The target is an ASCH domain-containing protein, or possibly one domain of it: MKCLSVKQPYADLILSGRKTIENRHWNAAYRGDLLIHASANVDAEGCKRLGIDPAKLAKGAILGKVRMVDVIKYDSLDKFRFLYTKHFAPDAYYDEGKTFGLVMTQPQRFPKPVLLKGRLGMFEVRLTRTGRIETNAKRQK

The starting binder is a nanobody, numbered sequentially along its chain: QVQLVETGGGLVQPGGSLRLSCTASGFTFSRTLVTWYRQAPGKQRELVAVIIIGTGDTNYTDSVRGRFTISRDNTKNMVYLQMNSLKPEDTAVYYCNVPNSNSWGQGTQVTVSS

The predicted pose of the binder on its target:
């Protein structure tokens, strides 16, 4: 199953349903189920801007899944800014001609975070025969 | 090569309603967002509403929230702006727009006057 690593607090915002767009400077053809991994890195300025206590946030773990349904390409800063309540990224993130929004629905938070190291981009995570996330790093290849 | 055509404007009394339509030729609304802008005389063009076509998710500028509704009909390849409880400050030329369209249409005039 595809997985995406996202800095906190944005991973938590996705799984609460508050954040429905994850911005990246790359396009993606993939659509379907997507595991959301909270990276070990926390955006401290994002936490301050949003009034979120970083001590309460899970890190280095898969928190849940979403359905990735679309990718939009922003063609202007004003459209990017107008969607702030969907993505929660500052204006400075916008890079003309290079900014994409990964559109997500159906957030499902897992009862327990699954500890796993993240990787860049969308990466594959192996499942057991019963559909559980395989946590052995050697078997994630 | 994308052509956007706005229709449905007109003269209406305060408190009235209008429904604007946005059609596209040479382009099907899919995997994109559609925006409505407006421009009053002597003012900069401003974003009014957005719809993400793939999900139907929307956002609005604060001055129109609760009065205007952006919607889509994918079977007719149309996007609408339903404008209720119109006020004189809504008087403007209204434009629809899509990312990378290269041009603006002529827009449709909305005039709210007592």
């Amino acid at each position: 199953m595809k997985c995406l690593s996202v800095k906190q607090p944005y991973a938590d915002l996705i799984l609460s349903g508050r954040k429905t767009i994850e911005n990246r400077h790359w396009n993606a053809a993939y659509r379907g189920d997507l595991l959301i991994h909270a990276s070990a890195n926390v955006d401290a300025e994002g936490c301050k801007r949003l009034g979120i206590d970083p001590a309460k946030l899970a890190k280095g773990a898969i928190l849940g899944k979403v359905r990735m349904v679309d990718v939009i390409k922003y063609d202007s800063l004003d459209k990017f800014r107008f969607l702030y309540t969907k993505h929660f990224a500052p204006d400075a993130y916008y890079d003309e001609g290079k900014t994409f929004g990964l559109v997500m629905t159906q957030p499902q938070r897992f009862p327990k975070p699954v500890l796993l190291k993240g990787r860049l981009g969308m990466f594959e995570v192996r499942l057991t025969r019963t559909g559980r996330i395989e946590t052995n790093a050697k078997r994630q290849k | 090569q994308v052509q956007l055509v706005e229709t449905g404007g007109g003269l209406v009394q305060p408190g009235g309603s209008l429904r604007l339509s946005c059609t596209a030729s040479g382009f099907t609304f899919s995997r994109t967002l559609v925006t409505w802008y407006r421009q009053a005389p002597g003012k900069q063009r401003e974003l009014v509403a957005v719809i993400i076509i793939g999900t139907g998710d929307t956002n609005y500028t604060d001055s129109v929230r609760g009065r205007f509704t952006i919607s889509r009909d994918n079977t007719k390849n149309m996007v609408y702006l339903q404008m209720n409880s119109l006020k004189p400050e809504d008087t403007a030329v209204y434009y629809c727009n899509v990312p990378n369209s290269n041009s603006w249409g002529q827009g449709t005039q909305v005039t709210v006057s007592s």

The site on the target spans a strand running from Val69 to Lys73, a loop containing Asp75, and a helical stretch from Asp78 to Lys86, with Thr20, Ile21 and Val103 nearby. The nanobody meets it with all three CDR loops and part of its framework. Every structure and effect described here comes from computer prediction, not measurement. Each design is built on the best one so far, the current lead, and compared with it.

Aspartate in place of Ile52, in CDR2, seems to diminish predicted affinity sharply. The isoleucine only grazes the target's Ile21 and Val103, and with aspartate the model cannot settle on a reliable binding position. A charge is probably unwelcome beside these hydrophobic side chains. The starting design remains the lead.

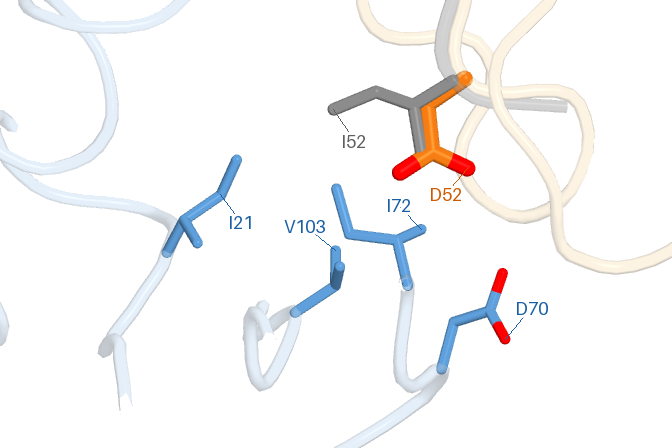
Aspartate in place of Ile52, laid onto the earlier design's pose, with the old side chain gray, the new one orange, and the target's Ile21, Asp70, Ile72 and Val103 blue. Here and below, any dashes link polar atoms that lie close in one sampled model; the discussion ignores those that don't recur across predictions.

Serine in place of Gly54, also in CDR2, is predicted to strengthen binding. Glycine hardly reaches the target's Asp70, whereas serine rests against it and forms a hydrogen bond. A small hydroxyl group is a natural partner for a carboxylate, which may explain the gain. This design becomes the lead.

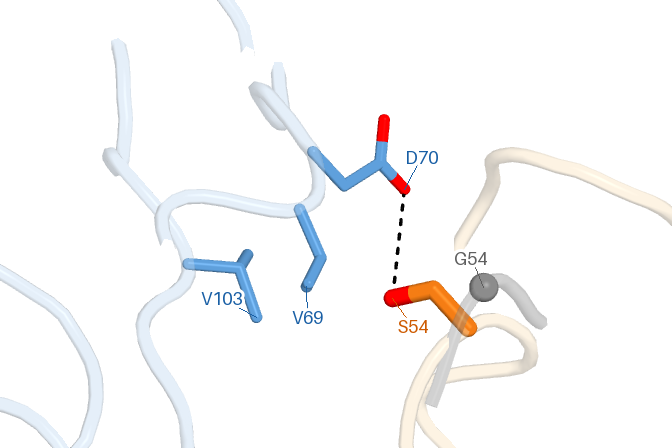
Serine in place of Gly54, with the target's Val69, Asp70 and Val103.

With asparagine in place of Pro99, in CDR3, predicted affinity improves on the current lead. Proline simply leans on the target's Asp75. Asparagine keeps that contact and adds hydrogen bonds to Lys79 and to the backbone of Lys73 and Asp75. The binder's neighboring Asn100 also gains a bond to the Lys73 backbone. An amide can both donate and accept hydrogen bonds, which appears to suit this polar pocket. Asn99 is carried forward.

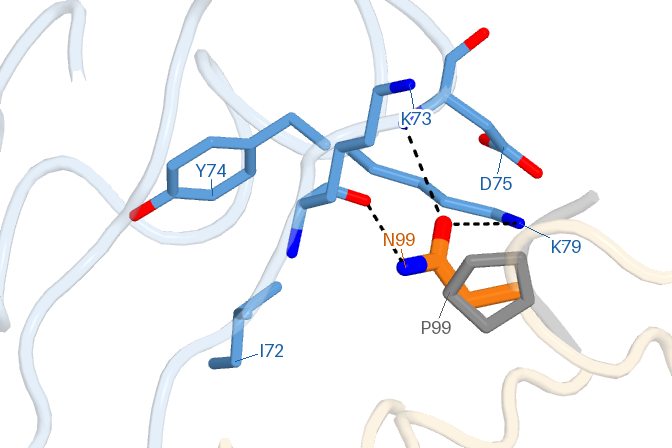
Asparagine in place of Pro99, with the target's Lys73, Asp75 and Lys79.

Phenylalanine in place of Asn99 seems to cost a great deal of predicted affinity. The ring has no polar atoms to stand in for the amide, and it only brushes the target's Asp75 and Lys79. The hydrogen bonds at position 99 disappear, as does the one from the binder's Asn100 to the target's Lys73. Asparagine stays.

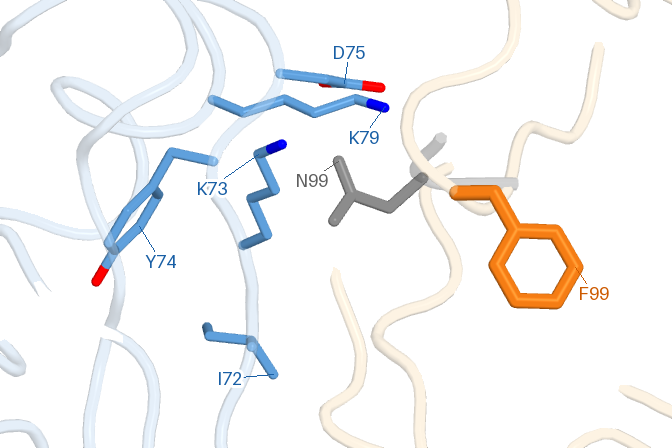
Phenylalanine in place of Asn99, with the target's Lys73, Asp75 and Lys79.

Arginine in place of Ile52 greatly weakens modelled binding. In the current lead, isoleucine lies against the target's Ile72. Arginine touches both Ile72 and Val103 but finds no partner for its charge, and the binder's Leu33 loses contact with the target's Leu83. Both charges have now fared badly here, suggesting that the patch favors a nonpolar side chain. The lead keeps Ile52.

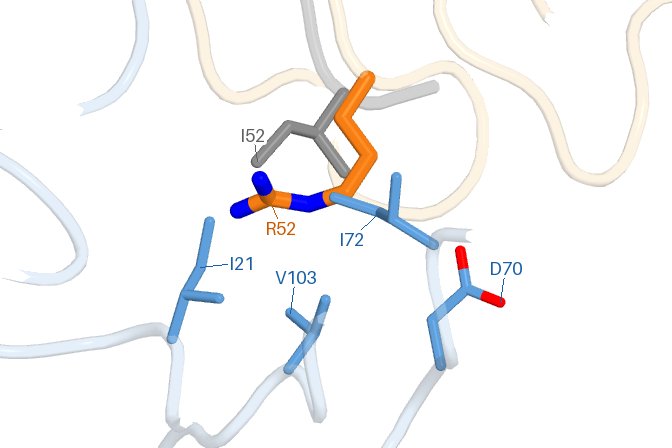
Arginine in place of Ile52, with the target's Ile21, Asp70, Ile72 and Val103.

With tyrosine in place of Thr35, in CDR1, predicted affinity falls below that of the current lead. Either residue contacts the target's Lys79, but with tyrosine the binder's Tyr37 and Leu47 lose their hold on that lysine, and its Leu33 parts from the target's Leu83. The large ring may crowd its neighbors out, and new contacts with the target's Thr20 and Asp75 apparently do not compensate. Threonine is retained.

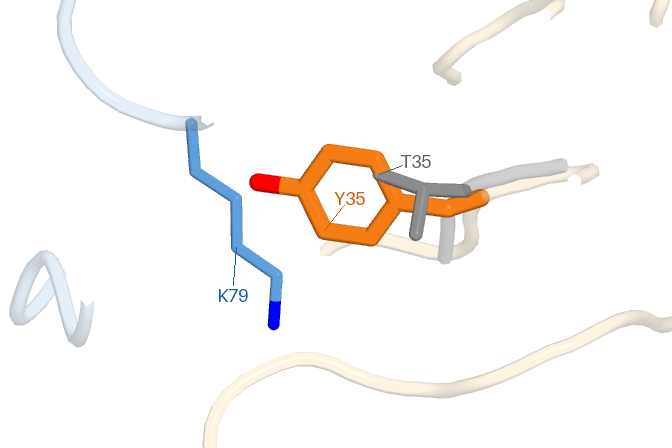
Tyrosine in place of Thr35, with the target's Lys79.

Tyrosine in place of Asn99 appears to reduce predicted affinity steeply. It lies along the target's Ile72, Lys73 and Tyr74 and still bonds to the Lys73 backbone, but the bonds to Asp75 and Lys79 are gone. The binder's Ile52 and Asn100 also lose contacts. Broader surface contact seems a poor substitute for asparagine's hydrogen bonds, and the lead stands.

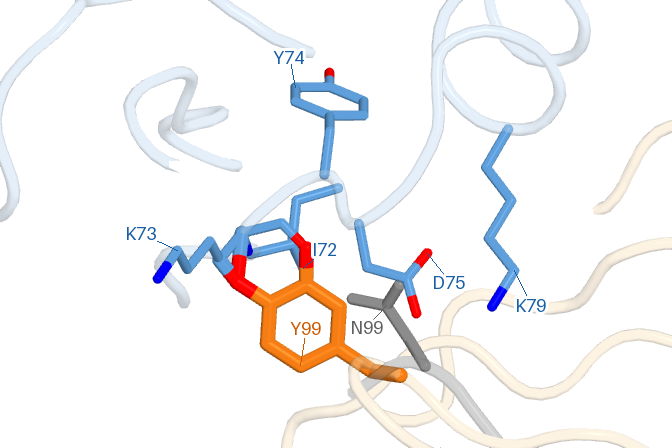
Tyrosine in place of Asn99, with the target's Ile72, Lys73, Tyr74, Asp75 and Lys79.

Methionine in place of both Val50 in CDR2 and Asn100 in CDR3 leaves computed binding about the same. Where valine touches the target's Phe82, Met50 also reaches Lys79 and Leu83, although the binder's Thr61 slips away from Phe82. Met100 gives up the hydrogen bond to the target's Lys73, rests against Lys73 and Asp75, and keeps its backbone bond to Asp75. The replacements could each be neutral or could offset one another. Neither is adopted.

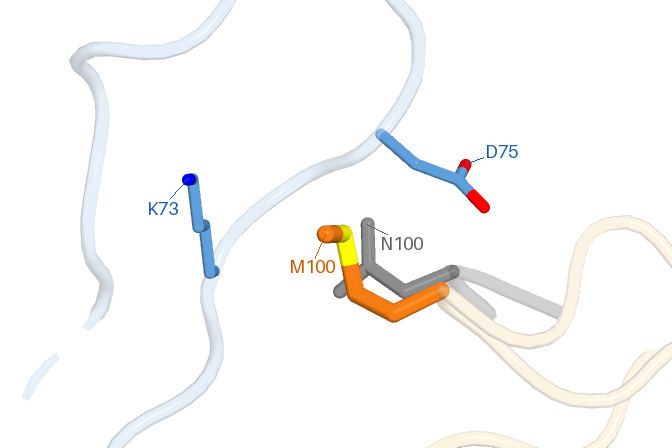
Methionine in place of Asn100, with the target's Lys73 and Asp75.

With valine in place of Ile52, expected affinity declines from the current lead. Valine still touches the target's Ile72. Elsewhere, the binder's Asp57 trades its salt bridge to the target's Lys86 for a hydrogen bond to Thr20. The penalty is milder than with either charged residue, so being nonpolar probably helps, while isoleucine's extra carbon may give a better fit. Ile52 remains.

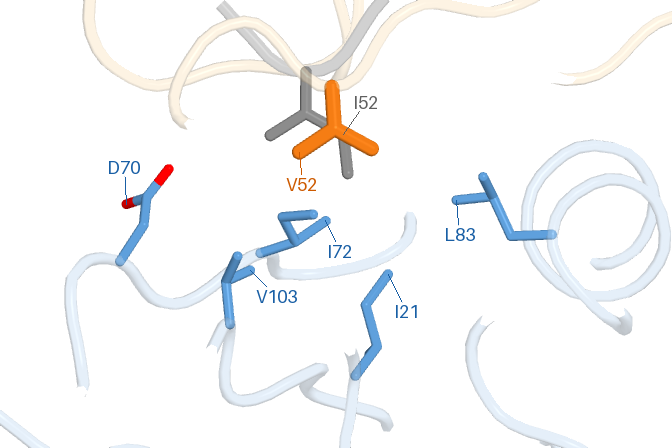
Valine in place of Ile52, with the target's Ile21, Ile72, Leu83 and Val103.

Serine in place of the binder's Arg31, in CDR1, together with aspartate in place of Asn99, seems to lower predicted affinity. The arginine has a salt bridge to the target's Asp70 and a bond to the Val69 backbone, and serine keeps neither. Asp99 loses all of asparagine's hydrogen bonds, plausibly because a carboxylate cannot donate to backbone oxygens and sits uneasily near the target's Asp75. The two effects cannot be separated, and both replacements are dropped.

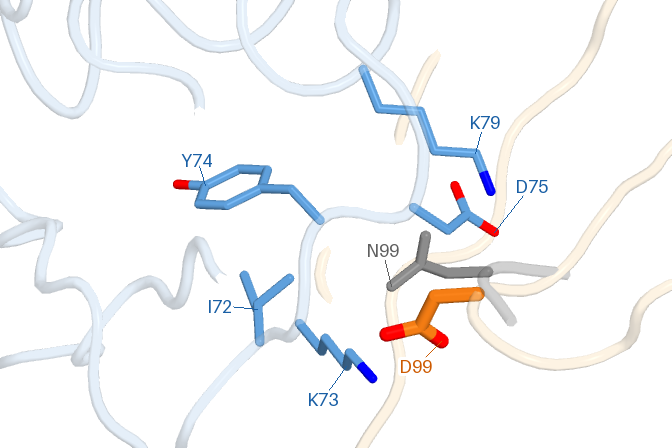
Aspartate in place of Asn99, with the target's Ile72, Lys73, Asp75 and Lys79.

Aspartate in place of Thr32 in CDR1, paired with glutamate in place of Asp57 in CDR2, is predicted to tighten binding. Thr32 scarcely meets the target's Asp70, while Asp32 bonds to it through the binder's backbone. The longer Glu57 keeps the salt bridge to the target's Lys86 and also hydrogen bonds to Thr20. Nearby, the binder's Arg31 gains a bond to the target's Val71 backbone, Ile52 shifts from Ile72 to Val103, and Ser54 loses its bond to Asp70. Neither replacement can take the credit alone, and both enter the new lead.

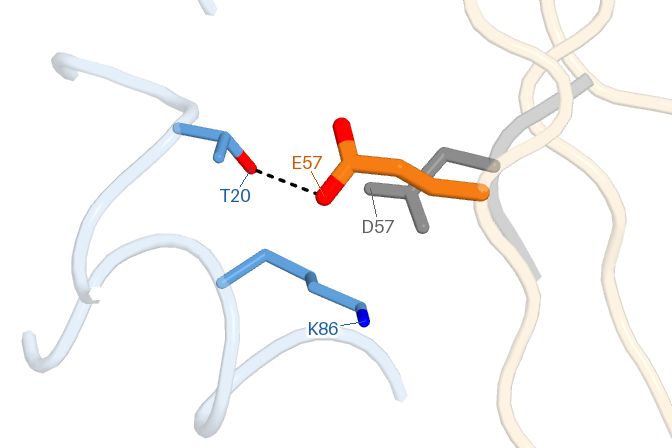
Glutamate in place of Asp57, with the target's Thr20 and Lys86.

With valine in place of Thr58 and glutamine in place of Asn59, both in CDR2, predicted affinity stays close to the current lead. Position 58 bonds to the target's Lys86 through its own backbone, which valine does just as well. Gln59 stays against the target's Phe82 but exchanges a bond to that residue's backbone for one to Thr85. This looks like an even trade, and the lead is unchanged.

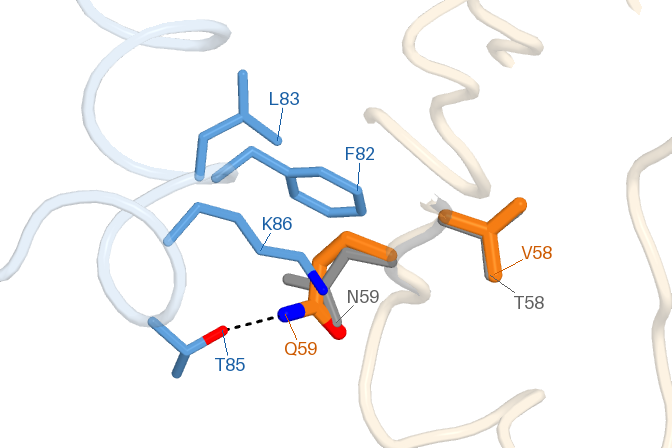
Valine in place of Thr58 and glutamine in place of Asn59, with the target's Phe82, Thr85 and Lys86.

Glutamine in place of Asn99 seems to diminish modelled affinity. It carries the same amide one carbon farther out, yet loses the hydrogen bonds and only skims the target's Asp75 and Lys79. The binder's Arg31 and Asp32 lose bonds too, though Ser54 regains its own. Reach apparently matters here as well as chemistry, so Asn99 is kept.

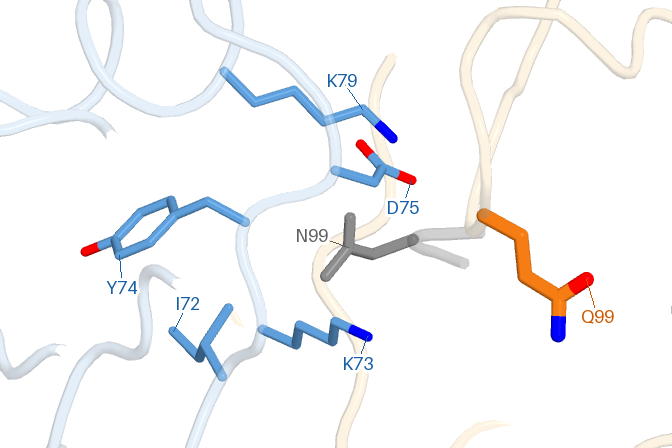
Glutamine in place of Asn99, with the target's Lys73, Asp75 and Lys79.

Histidine in place of the binder's Arg31 leaves predicted binding essentially unchanged. It gives up the salt bridge to the target's Asp70 and the bond to the Val71 backbone, so a decline would have been a fair guess. However, the arginine also sits near a like charge, the target's own Arg31, and relieving that repulsion may balance the loss. The lead retains arginine.

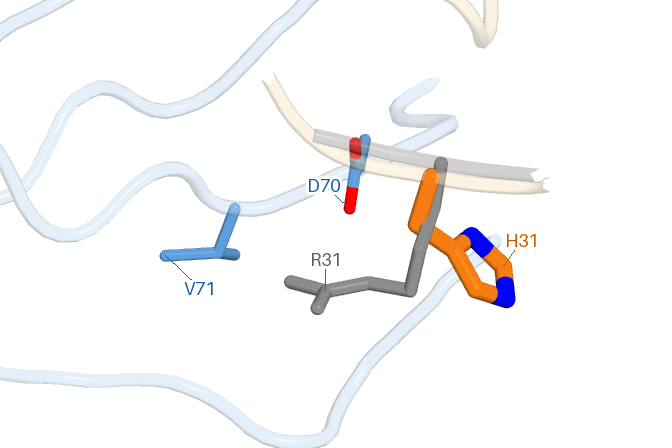
Histidine in place of the binder's Arg31, with the target's Asp70 and Val71.

With glutamate in place of Thr58, computed affinity shows no real departure from the current lead. The backbone bond to the target's Lys86 persists, and the new carboxylate forms no salt bridge. As with valine, the side chain seems to matter little here. Threonine stays.

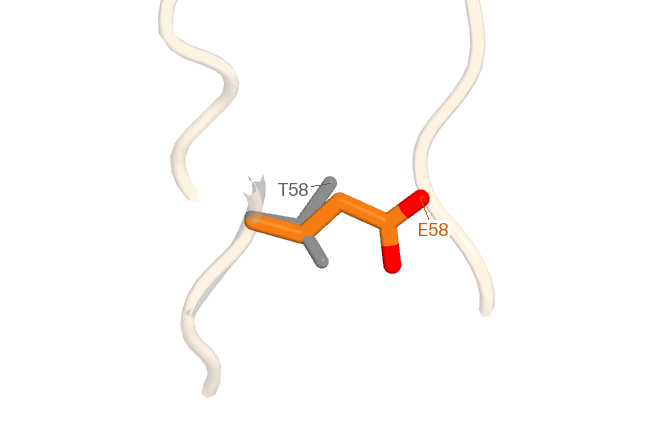
Glutamate in place of Thr58, with no target residue close enough to be drawn.

The best design overall combines Asp32, Ser54, Glu57 and Asn99. Its interface is modelled with confidence, and it is predicted to bind far better than the starting nanobody.

Its sequence is: QVQLVETGGGLVQPGGSLRLSCTASGFTFSRDLVTWYRQAPGKQRELVAVIIISTGETNYTDSVRGRFTISRDNTKNMVYLQMNSLKPEDTAVYYCNVNNSNSWGQGTQVTVSS

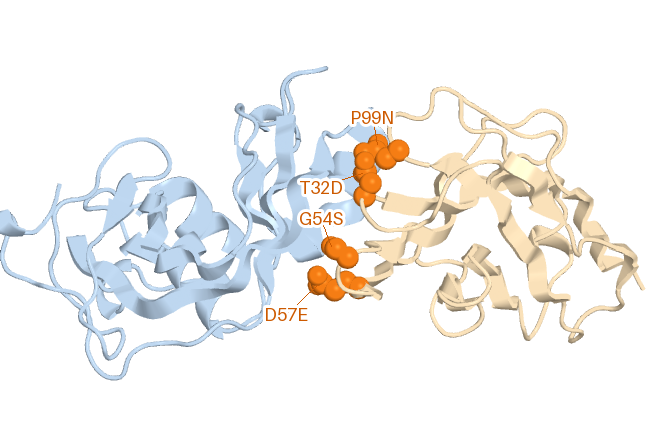
The final complex, with the target pale blue, the binder pale orange, and side chains that differ from the start as orange spheres.

For this target, the predictions favor a short amide at binder position 99, where asparagine links the target's Lys73, Asp75 and Lys79. At position 52 they favor isoleucine, beside the target's Leu83 and Val103. They also prefer serine to glycine at 54, near the target's Asp70, and reward Asp32 and Glu57 as a pair, with the glutamate spanning the target's Thr20 and Lys86. The binder's Leu33, Tyr37, Leu47 and Val50 supply largely hydrophobic contact with the target's helical stretch, while positions 31 and 58 appear more forgiving.

The predictions argue against a charge or a smaller valine at 52, an aromatic ring or a longer amide at 99, and a bulky tyrosine at 35. On this surface, they favor side chains of the right length and polarity over ones that simply touch more of the target.